Scientist: The target is ribosomal RNA large subunit methyltransferase H from Desulfovibrio, possibly just one domain of it.

Target sequence: MAGKPVRILCVGKIKTSFWREAVEHYAQRIRRWRPLDMTEVRDGDASLPTARRNEQEARRLQEALTPQDAAIVLDERGASLTSPQLAALLQKLDQEAAGRPCFLIGGPFGLTDEVRAAARRVISLGPMTLPHELARVLLLEQIYRAECIVRRIPYHHE

Starting binder, a 64-residue minibinder: SSDEELINRIKNVLKKQMPWISPETAYNLAIVFVPAYRKGLIPPPSDKVAEALQEELKEAEAEQ

Modelled complex:
């Protein structure tokens, strides 16, 4: 039961090798089972007010989305999903014609209300804002955990 | 081994800083972060979690 490609669409790039190493660890494990596309859009202009910067980032995210993408926004105020619930979401999307999971991670100041309102789902990795690099690592670990549940494989070969 | 001890310490730091994550997630992150540190990659202290990670990693190193 091969899943659809999974997409991670992020504002900004990972700037340090520590975080990049951690991201690649989970990315290569997910890629054993399904294609994983990690796309970074440019940060908004740091010289602009926060609202203008967020609008630039929102536009770049929306331009990168395709009709096949089912956008899932990460926001601390989103729904808290258990690992089985995330697994069920991925399985549901696998059965839809335009159901490629596309997780959106905003820049340091979050995402616009427009982006959240257009999303298929808004989910949370926890009750507080996480730095975007840690959020990427945690998201990928959660996706890998969900894949293990779907495939009935113990995490770390259990 | 010393890596097993460090992994447990980092797991505990992650659970303290992010109490909502499962013990399994904290462990799985720790087994990724410790080898990265052993390669000389250091989490910049850009936030509360990264600061706690860096401090614990340095403290463990100094105890050797």
């Amino acid at each position: 039961m091969a899943g659809k490609p999974v997409r991670i669409l992020c504002v900004g790039k990972i700037k340090t090798s520590f975080w990049r190493e951690a991201v690649e660890h989970y990315a290569q494990r997910i890629r054993r089972w399904r294609p994983l596309d990690m796309t970074e859009v440019r940060d908004g202009d740091a010289s602009l007010p926060t609202a203008r910067r967020n609008e630039q980032e929102a536009r770049r995210l929306q331009e990168a989305l395709t009709p096949q993408d089912a956008a899932i926004v990460l926001d601390e105020r989103g729904a808290s999903l258990t690992s089985p619930q995330l697994a069920a979401l991925l399985q549901k999307l696998d059965q839809e014609a335009a159901g490629r999971p596309c997780f959106l991670i905003g820049g340091p100041f979050g995402l616009t209300d427009e982006v959240r309102a257009a999303a298929r789902r808004v989910i949370s990795l926890g009750p507080m804002t996480l730095p975007h690099e840690l959020a990427r690592v945690l998201l990928l670990e959660q996706i890998y955990r969900a894949e293990c549940i779907v495939r009935r494989i113990p995490y770390h070969h259990e | 081994s010393s890596d097993e001890e460090l992994i447990n310490r980092i797991k505990n730091v992650l659970k303290k800083q992010m109490p909502w994550i499962s013990p399994e997630t904290a462990y799985n992150l720790a087994i990724v972060f410790v080898p990265a540190y052993r390669k000389g990659l250091i989490p910049p202290p850009s936030d509360k979690v990264a600061e706690a990670l860096q401090e614990e990693l340095k403290e463990a190193e100094a105890e050797q």

What is the site like?

Colleague: The target's helices offer a hydrophobic surface, including F18, W19, A22, Y26, L134 and V137, bordered by charged E21, E141 and R145. Its loop from L125 to P131 and its tail around Y155 complete the site. Nothing here is measured in a lab: the structures are modelled, and each effect is judged from those models.

Scientist: All mutations are in the binder, each design built on and compared with the running best. What do A36->W and P44->M do?

Colleague: The predicted effect is strongly negative. A36 rested on target F18 and P44 on target T16, but now the binder cannot be placed reliably. Tryptophan may be too bulky, or the loop may miss its rigid proline.

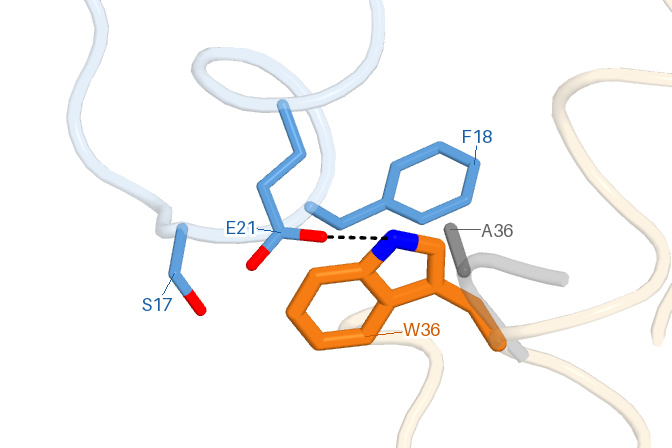
A36->W near target S17, F18 and E21, with the old side chain gray, the new one orange and target residues blue. The close-ups each come from a single predicted structure, whose polar contacts are dashed; the discussion ignores those that don't recur across predictions.

Scientist: And N8->E with S22->E?

Colleague: The predicted effect is neutral. Neither position had a lasting contact. E8 still has none, and E22 only grazes target S83 and R145, probably too loosely for its charge to matter. The starting design remains the running best.

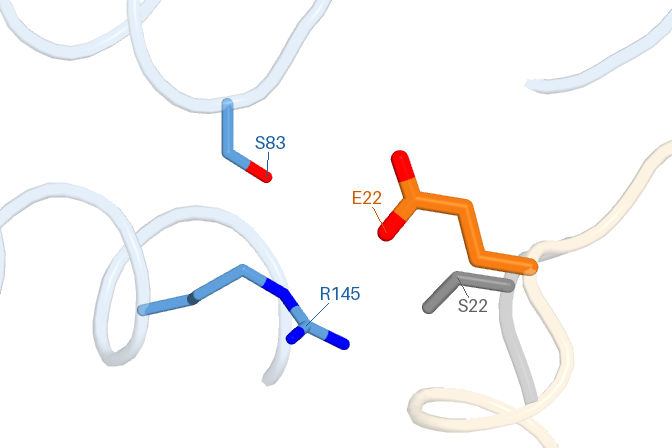
S22->E with target S83 and R145.

Scientist: What about L29->E and F33->Y?

Colleague: This is expected to be a much weaker binder, with no trustworthy pose. L29 lay against target E141, where glutamate would bring like charges together. F33 nestled among target F18, W19, A22 and V137, hydrophobic surroundings that could ill suit a hydroxyl. Either might be responsible.

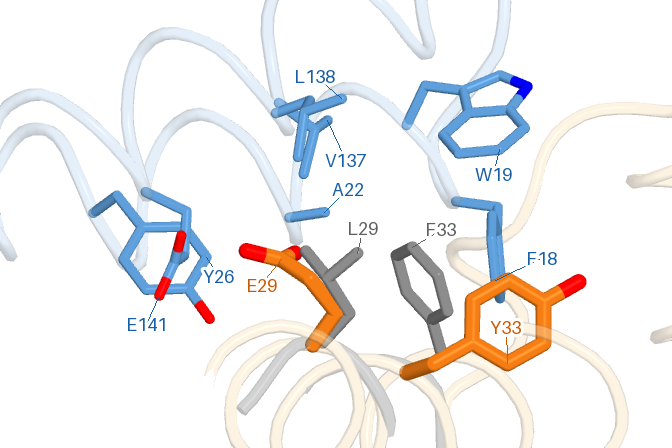
L29->E and F33->Y overlaid on the earlier pose, with target F18, W19, V137 and E141.

Scientist: How does S1->M with M18->L and I42->R fare?

Colleague: The predicted effect is positive, making this the running best. M1 stays off the target, L18 takes over methionine's contact with target L134, and R42 skims target F18 as isoleucine did. Binder P43 also picks up target W19. Leucine may fit its hydrophobic neighbor more snugly, but no mutation can be singled out.

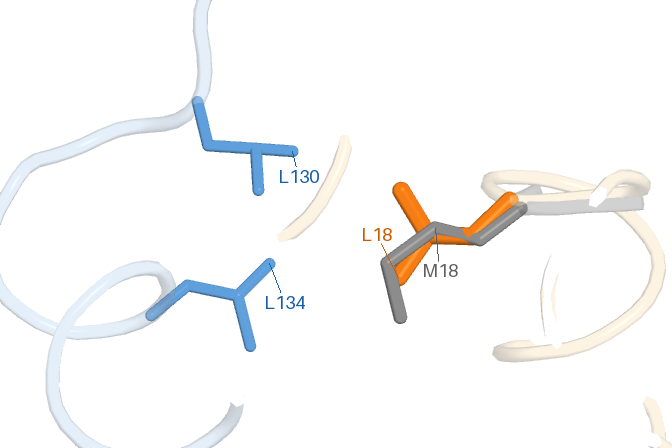
M18->L beside target L130 and L134.

Scientist: Building on that, Q17->E, A36->V and L41->D?

Colleague: A large negative effect is predicted. Position 17 makes no lasting contact either way, and V36 still meets target F18. L41 covered target S17, F18 and E21; aspartate hydrogen-bonds to that serine and still touches the ring, but puts negative charge near the glutamate. That repulsion is a plausible cause.

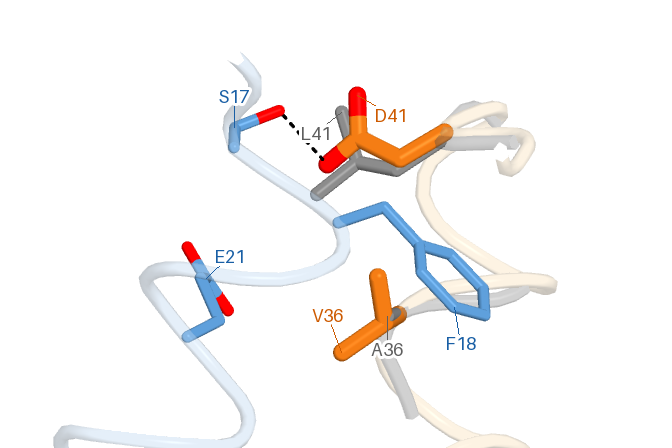
L41->D and A36->V with target S17, F18 and E21.

Scientist: Suppose A36->V comes with P44->V instead?

Colleague: It is expected to be a weaker binder. V36 adds target E21 to its F18 contact, and V44 keeps proline's contact with target T16, while binder N28 loses a hydrogen bond to target H157. The contacts explain little, though valine could loosen the loop or sit awkwardly in the helix.

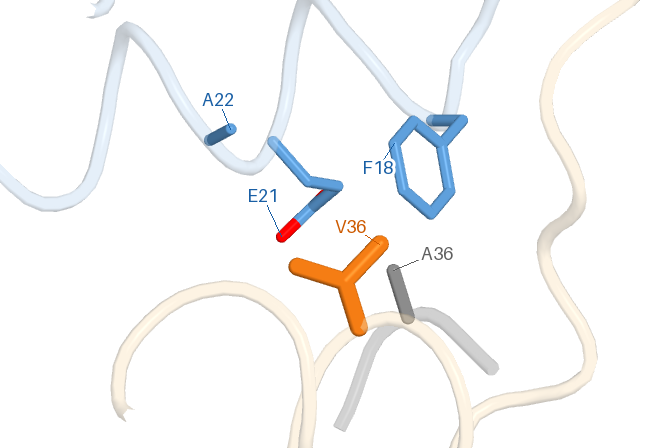
A36->V with target F18, E21 and A22.

Scientist: And F33->E with A36->V?

Colleague: The predicted effect is heavily negative. F33 reached target F18, W19 and A22, whereas E33 reaches only F18. V36 again touches target F18 and E21. Binder N28 loses two hydrogen bonds, and binder E24 gains a salt bridge to target R145. Replacing a ring with a charge in this hydrophobic patch likely costs most.

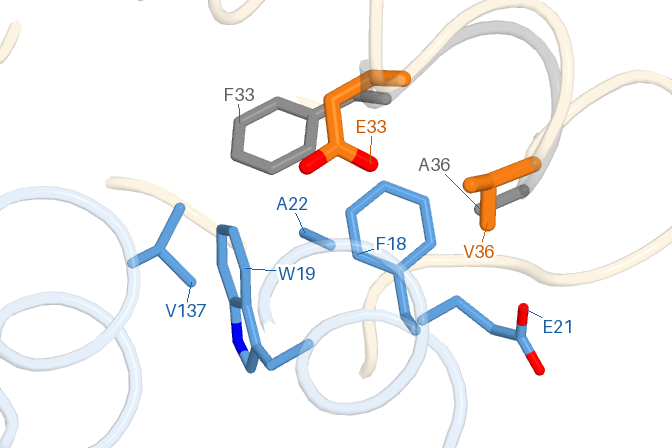
F33->E and A36->V among target F18, W19, E21, A22 and V137.

Scientist: What happens with L41->R and L53->R?

Colleague: Expect a far weaker binder, for which no convincing pose emerges. Both leucines touched target F18, and L41 also lay over target S17 and E21. Two arginines may strip that ring of its hydrophobic cover or disturb the binder's own fold.

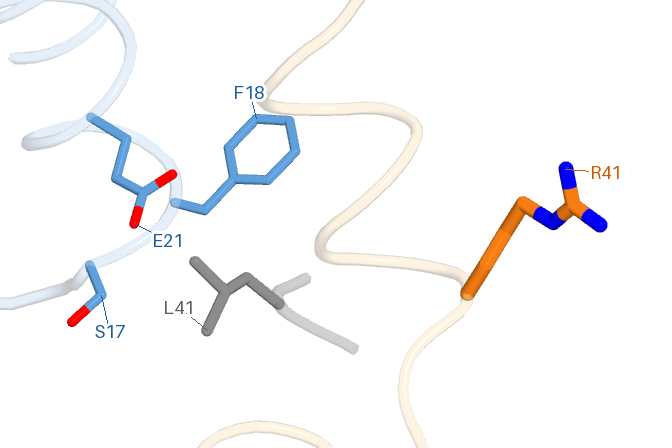
L41->R overlaid on the earlier pose, beside target S17, F18 and E21.

Scientist: How about V32->L and P43->K?

Colleague: The predicted effect is sharply negative, and the binder's position becomes uncertain. V32 fitted against target A22, H25 and Y26, and P43 against target F18 and W19. Leucine may be the wrong shape, or flexible, charged lysine a poor substitute for proline against aromatic rings.

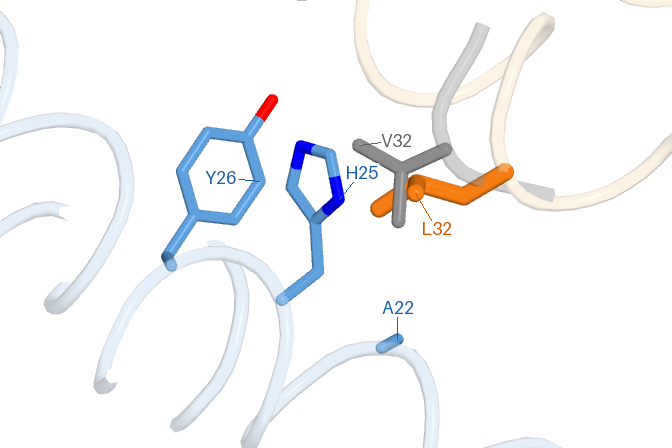
V32->L with target A22, H25 and Y26.

Scientist: What comes of T25->G and A36->L?

Colleague: The design is expected to be a weaker binder. T25 hydrogen-bonded to target E141, Q142 and R145; glycine merely brushes E141 and tends to destabilize helices. L36 extends from target F18 to E21 and A22, while binder W20 loses its hydrogen bond to the backbone of target L125. The lost polar bonds probably outweigh the added packing.

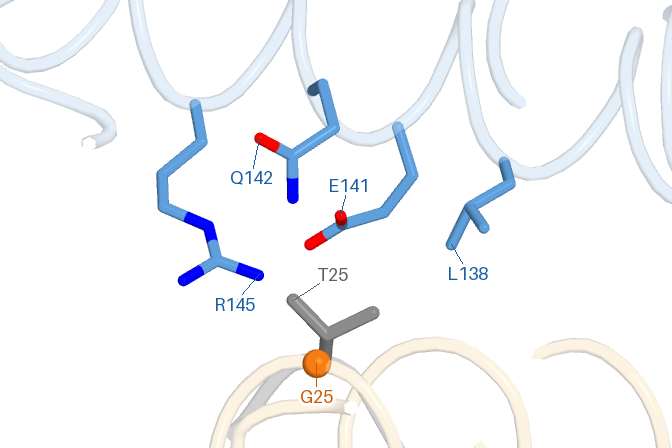
T25->G near target L138, E141, Q142 and R145.

Scientist: And R42->P with D47->S?

Colleague: A strongly negative effect is predicted. Position 42 still grazes target F18, and position 47 still rests on target P131. Elsewhere, binder L29 trades target Y26 and E141 for V137 and L138, and binder L53 leaves target F18. The mutated residues' contacts don't explain it; another proline might reshape the loop.

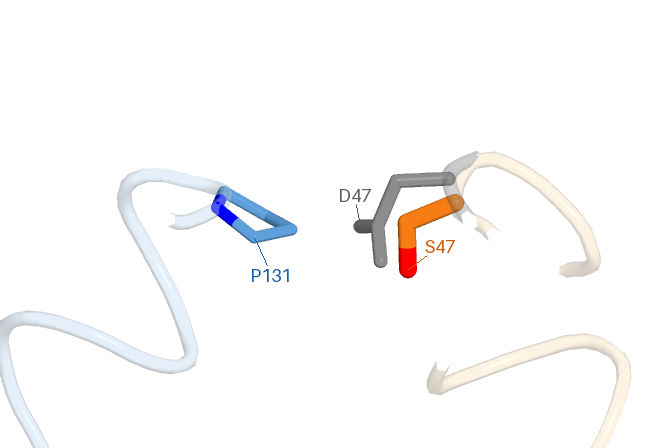
D47->S beside target P131.

Scientist: What of P43->Y and P44->H?

Colleague: This is expected to be a much weaker binder. Y43 keeps target F18 but loses W19, and H44 stays on target T16. Binder D47 nears the like charge of target E133, and binder N28 loses hydrogen bonds to target E141 and H157. The prolines may hold a loop shape that larger rings cannot reproduce.

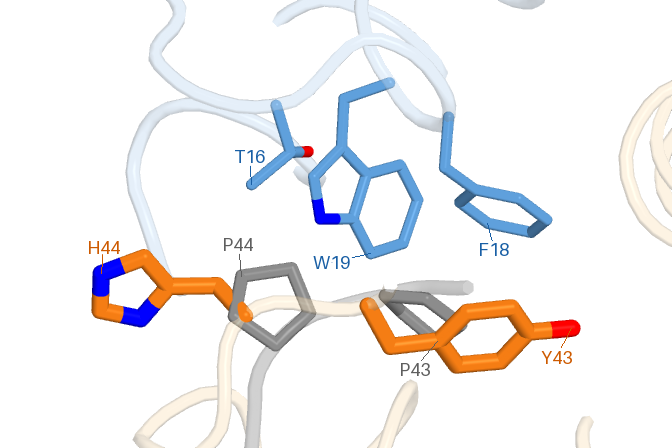
P43->Y and P44->H with target T16, F18 and W19.

Scientist: How do W20->N and K39->N turn out?

Colleague: The predicted effect is negative. W20 lay along target G126, P127, M128 and L130 and hydrogen-bonded to the backbone of L125; little asparagine scarcely reaches P127. N39 gives up lysine's salt bridge to target E21. Either loss could contribute.

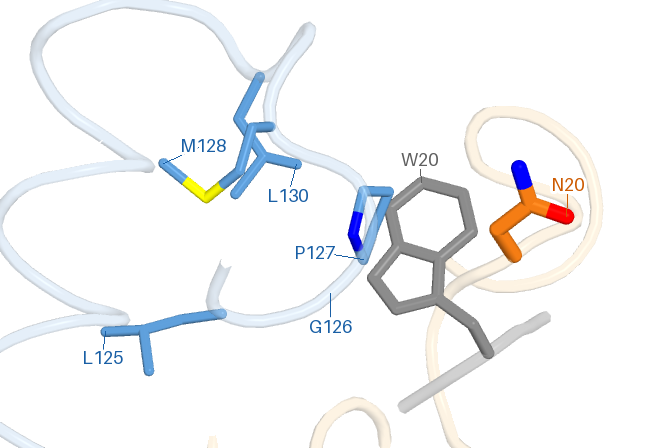
W20->N beside the target loop from L125 to L130.

Scientist: What if T25->Q accompanies L41->R?

Colleague: A weaker binder is expected. R41 looks well placed, keeping target S17 and F18 while adding a hydrogen bond to the serine and a salt bridge to target E21. But Q25 loses threonine's hydrogen bonds to target E141, Q142 and R145. As with glycine, that loss may be the cause, though neither mutation appears alone.

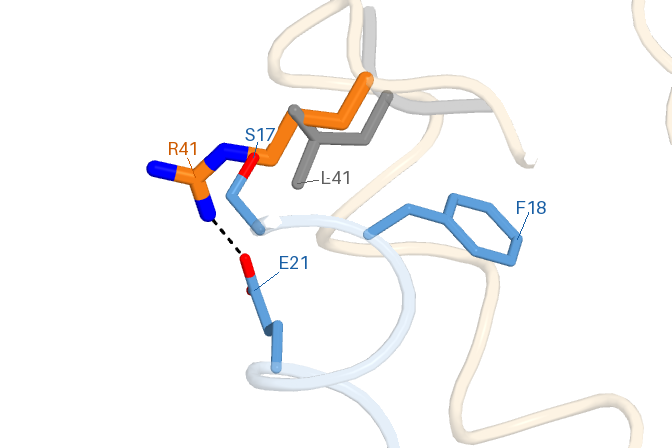
L41->R with target S17, F18 and E21.

Scientist: And N28->D with V32->I?

Colleague: The predicted effect is about neutral, so the running best stands. I32 keeps valine's contacts with target A22, H25 and Y26. N28 hydrogen-bonded to target Y26, E141, Y155 and H157; aspartate keeps only the H157 bond, and gains a salt bridge to target R145 while facing the like charge of E141. These changes may cancel.

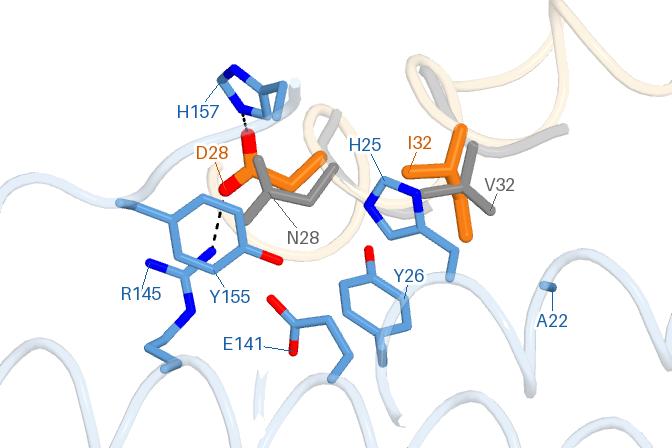
N28->D and V32->I with target Y26, E141, R145, Y155 and H157.

Scientist: What do E24->Q and A36->G give?

Colleague: They give a negative predicted effect. Q24 settles against target R145, which glutamate only grazed, but carries no charge to attract it. G36 loses alanine's contact with target F18, and binder L41 leaves target E21. Glycine may open a gap and loosen the helix.

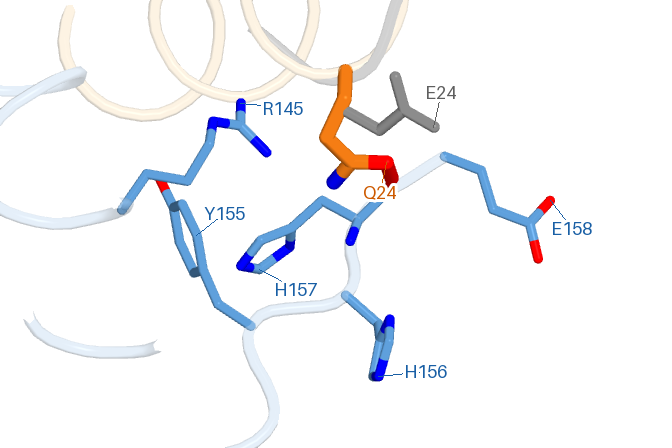
E24->Q near target R145, Y155 and H157.

Scientist: How about P35->K and L41->Y?

Colleague: This is expected to be a stronger binder, and it becomes the running best. P35 had no lasting contact; lysine forms a salt bridge with target E158, despite nearby target R29. Y41 covers target S17, F18 and E21 as leucine did. Removing a helix proline, pairing charges or adding a broad ring could each help, even though binder N28 loses its hydrogen bonds to target E141, Y155 and H157.

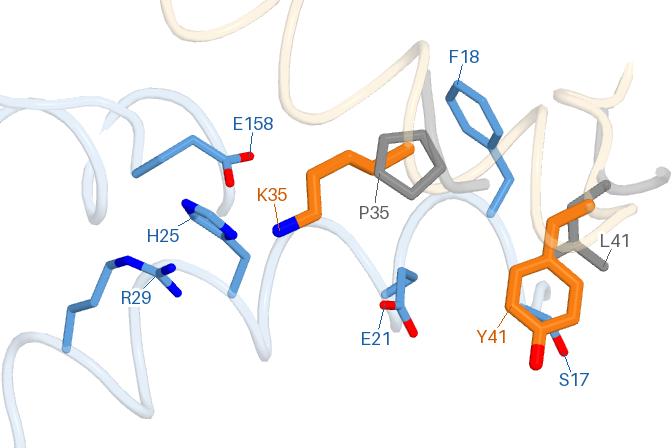
L41->Y and P35->K with target S17, F18, E21, R29 and E158.

Scientist: From there, E24->D, I31->V and A36->M?

Colleague: The predicted effect is essentially nil, and they aren't kept. Shorter D24 slips back from target R145, and V31 keeps isoleucine's contact with target H157. M36 adds target A22 to F18 and E21, while binder K39 loses its salt bridge to that glutamate. So position 36 can apparently hold a longer, flexible side chain here.

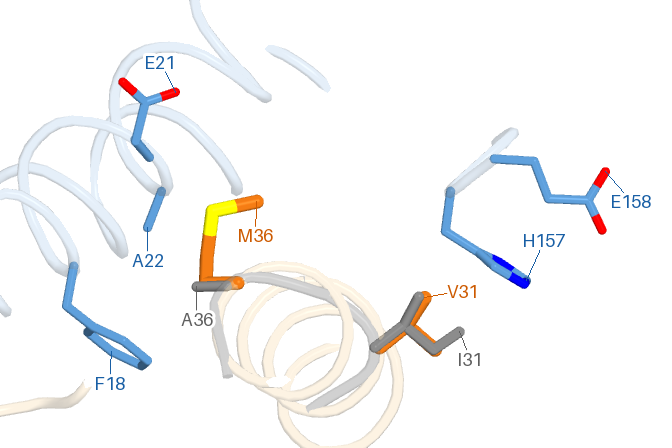
A36->M and I31->V with target F18, E21, A22 and H157.

Scientist: And N28->L, F33->Y and A50->L?

Colleague: The predicted effect is strongly negative, with no dependable pose. N28 touched target Y155 and hydrogen-bonded through the backbone to target Y26, F33 filled the hydrophobic patch, and A50 just reached target W19. Leucine could crowd either spot. Both designs with Y33 lose their pose, which casts suspicion on the hydroxyl without proving it.

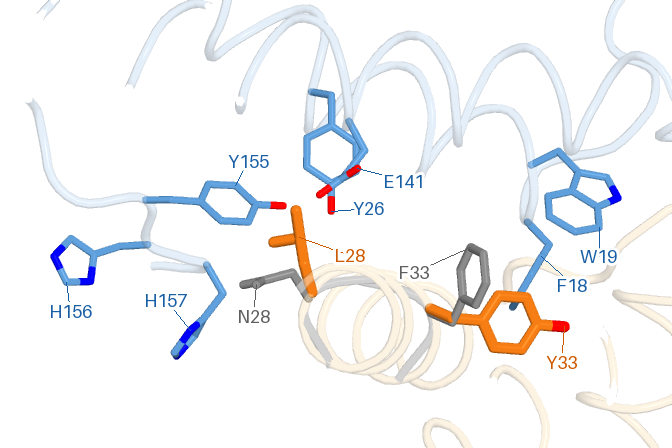
N28->L and F33->Y overlaid on the earlier pose, with target F18, W19, Y26, E141 and Y155.

Scientist: Which design is best overall?

Colleague: The one carrying S1->M, M18->L, I42->R, P35->K and L41->Y. It is expected to be a far stronger binder than the start, and its interface is modelled with confidence.

Final sequence: MSDEELINRIKNVLKKQLPWISPETAYNLAIVFVKAYRKGYRPPPSDKVAEALQEELKEAEAEQ

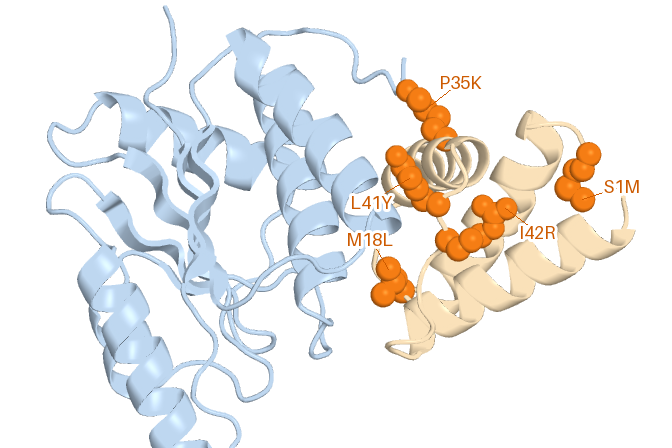
The final complex, target pale blue and binder pale orange, with side chains that differ from the start as orange spheres.

Scientist: So what does this target want from a binder?

Colleague: Mutations always came in groups, so assignments are inferences. The predictions favor hydrophobic cover around target F18, W19 and A22: phenylalanine at binder position 33, valine or isoleucine at 32, alanine or perhaps methionine at 36, and tyrosine or leucine at 41, with prolines at 43 and 44. They also favor binder W20 along the target loop and L18 against target L134.

At the polar edge, they favor binder T25 hydrogen-bonding to target E141 and Q142, and binder K35 and K39 pairing with target E158 and E21. Binder position 28 tolerates asparagine or aspartate. The predictions argue against acids at binder 29 or 41, a charge or hydroxyl at 33, glycine at 25 or 36, tryptophan at 36, and rearranging the prolines of the binder's loop.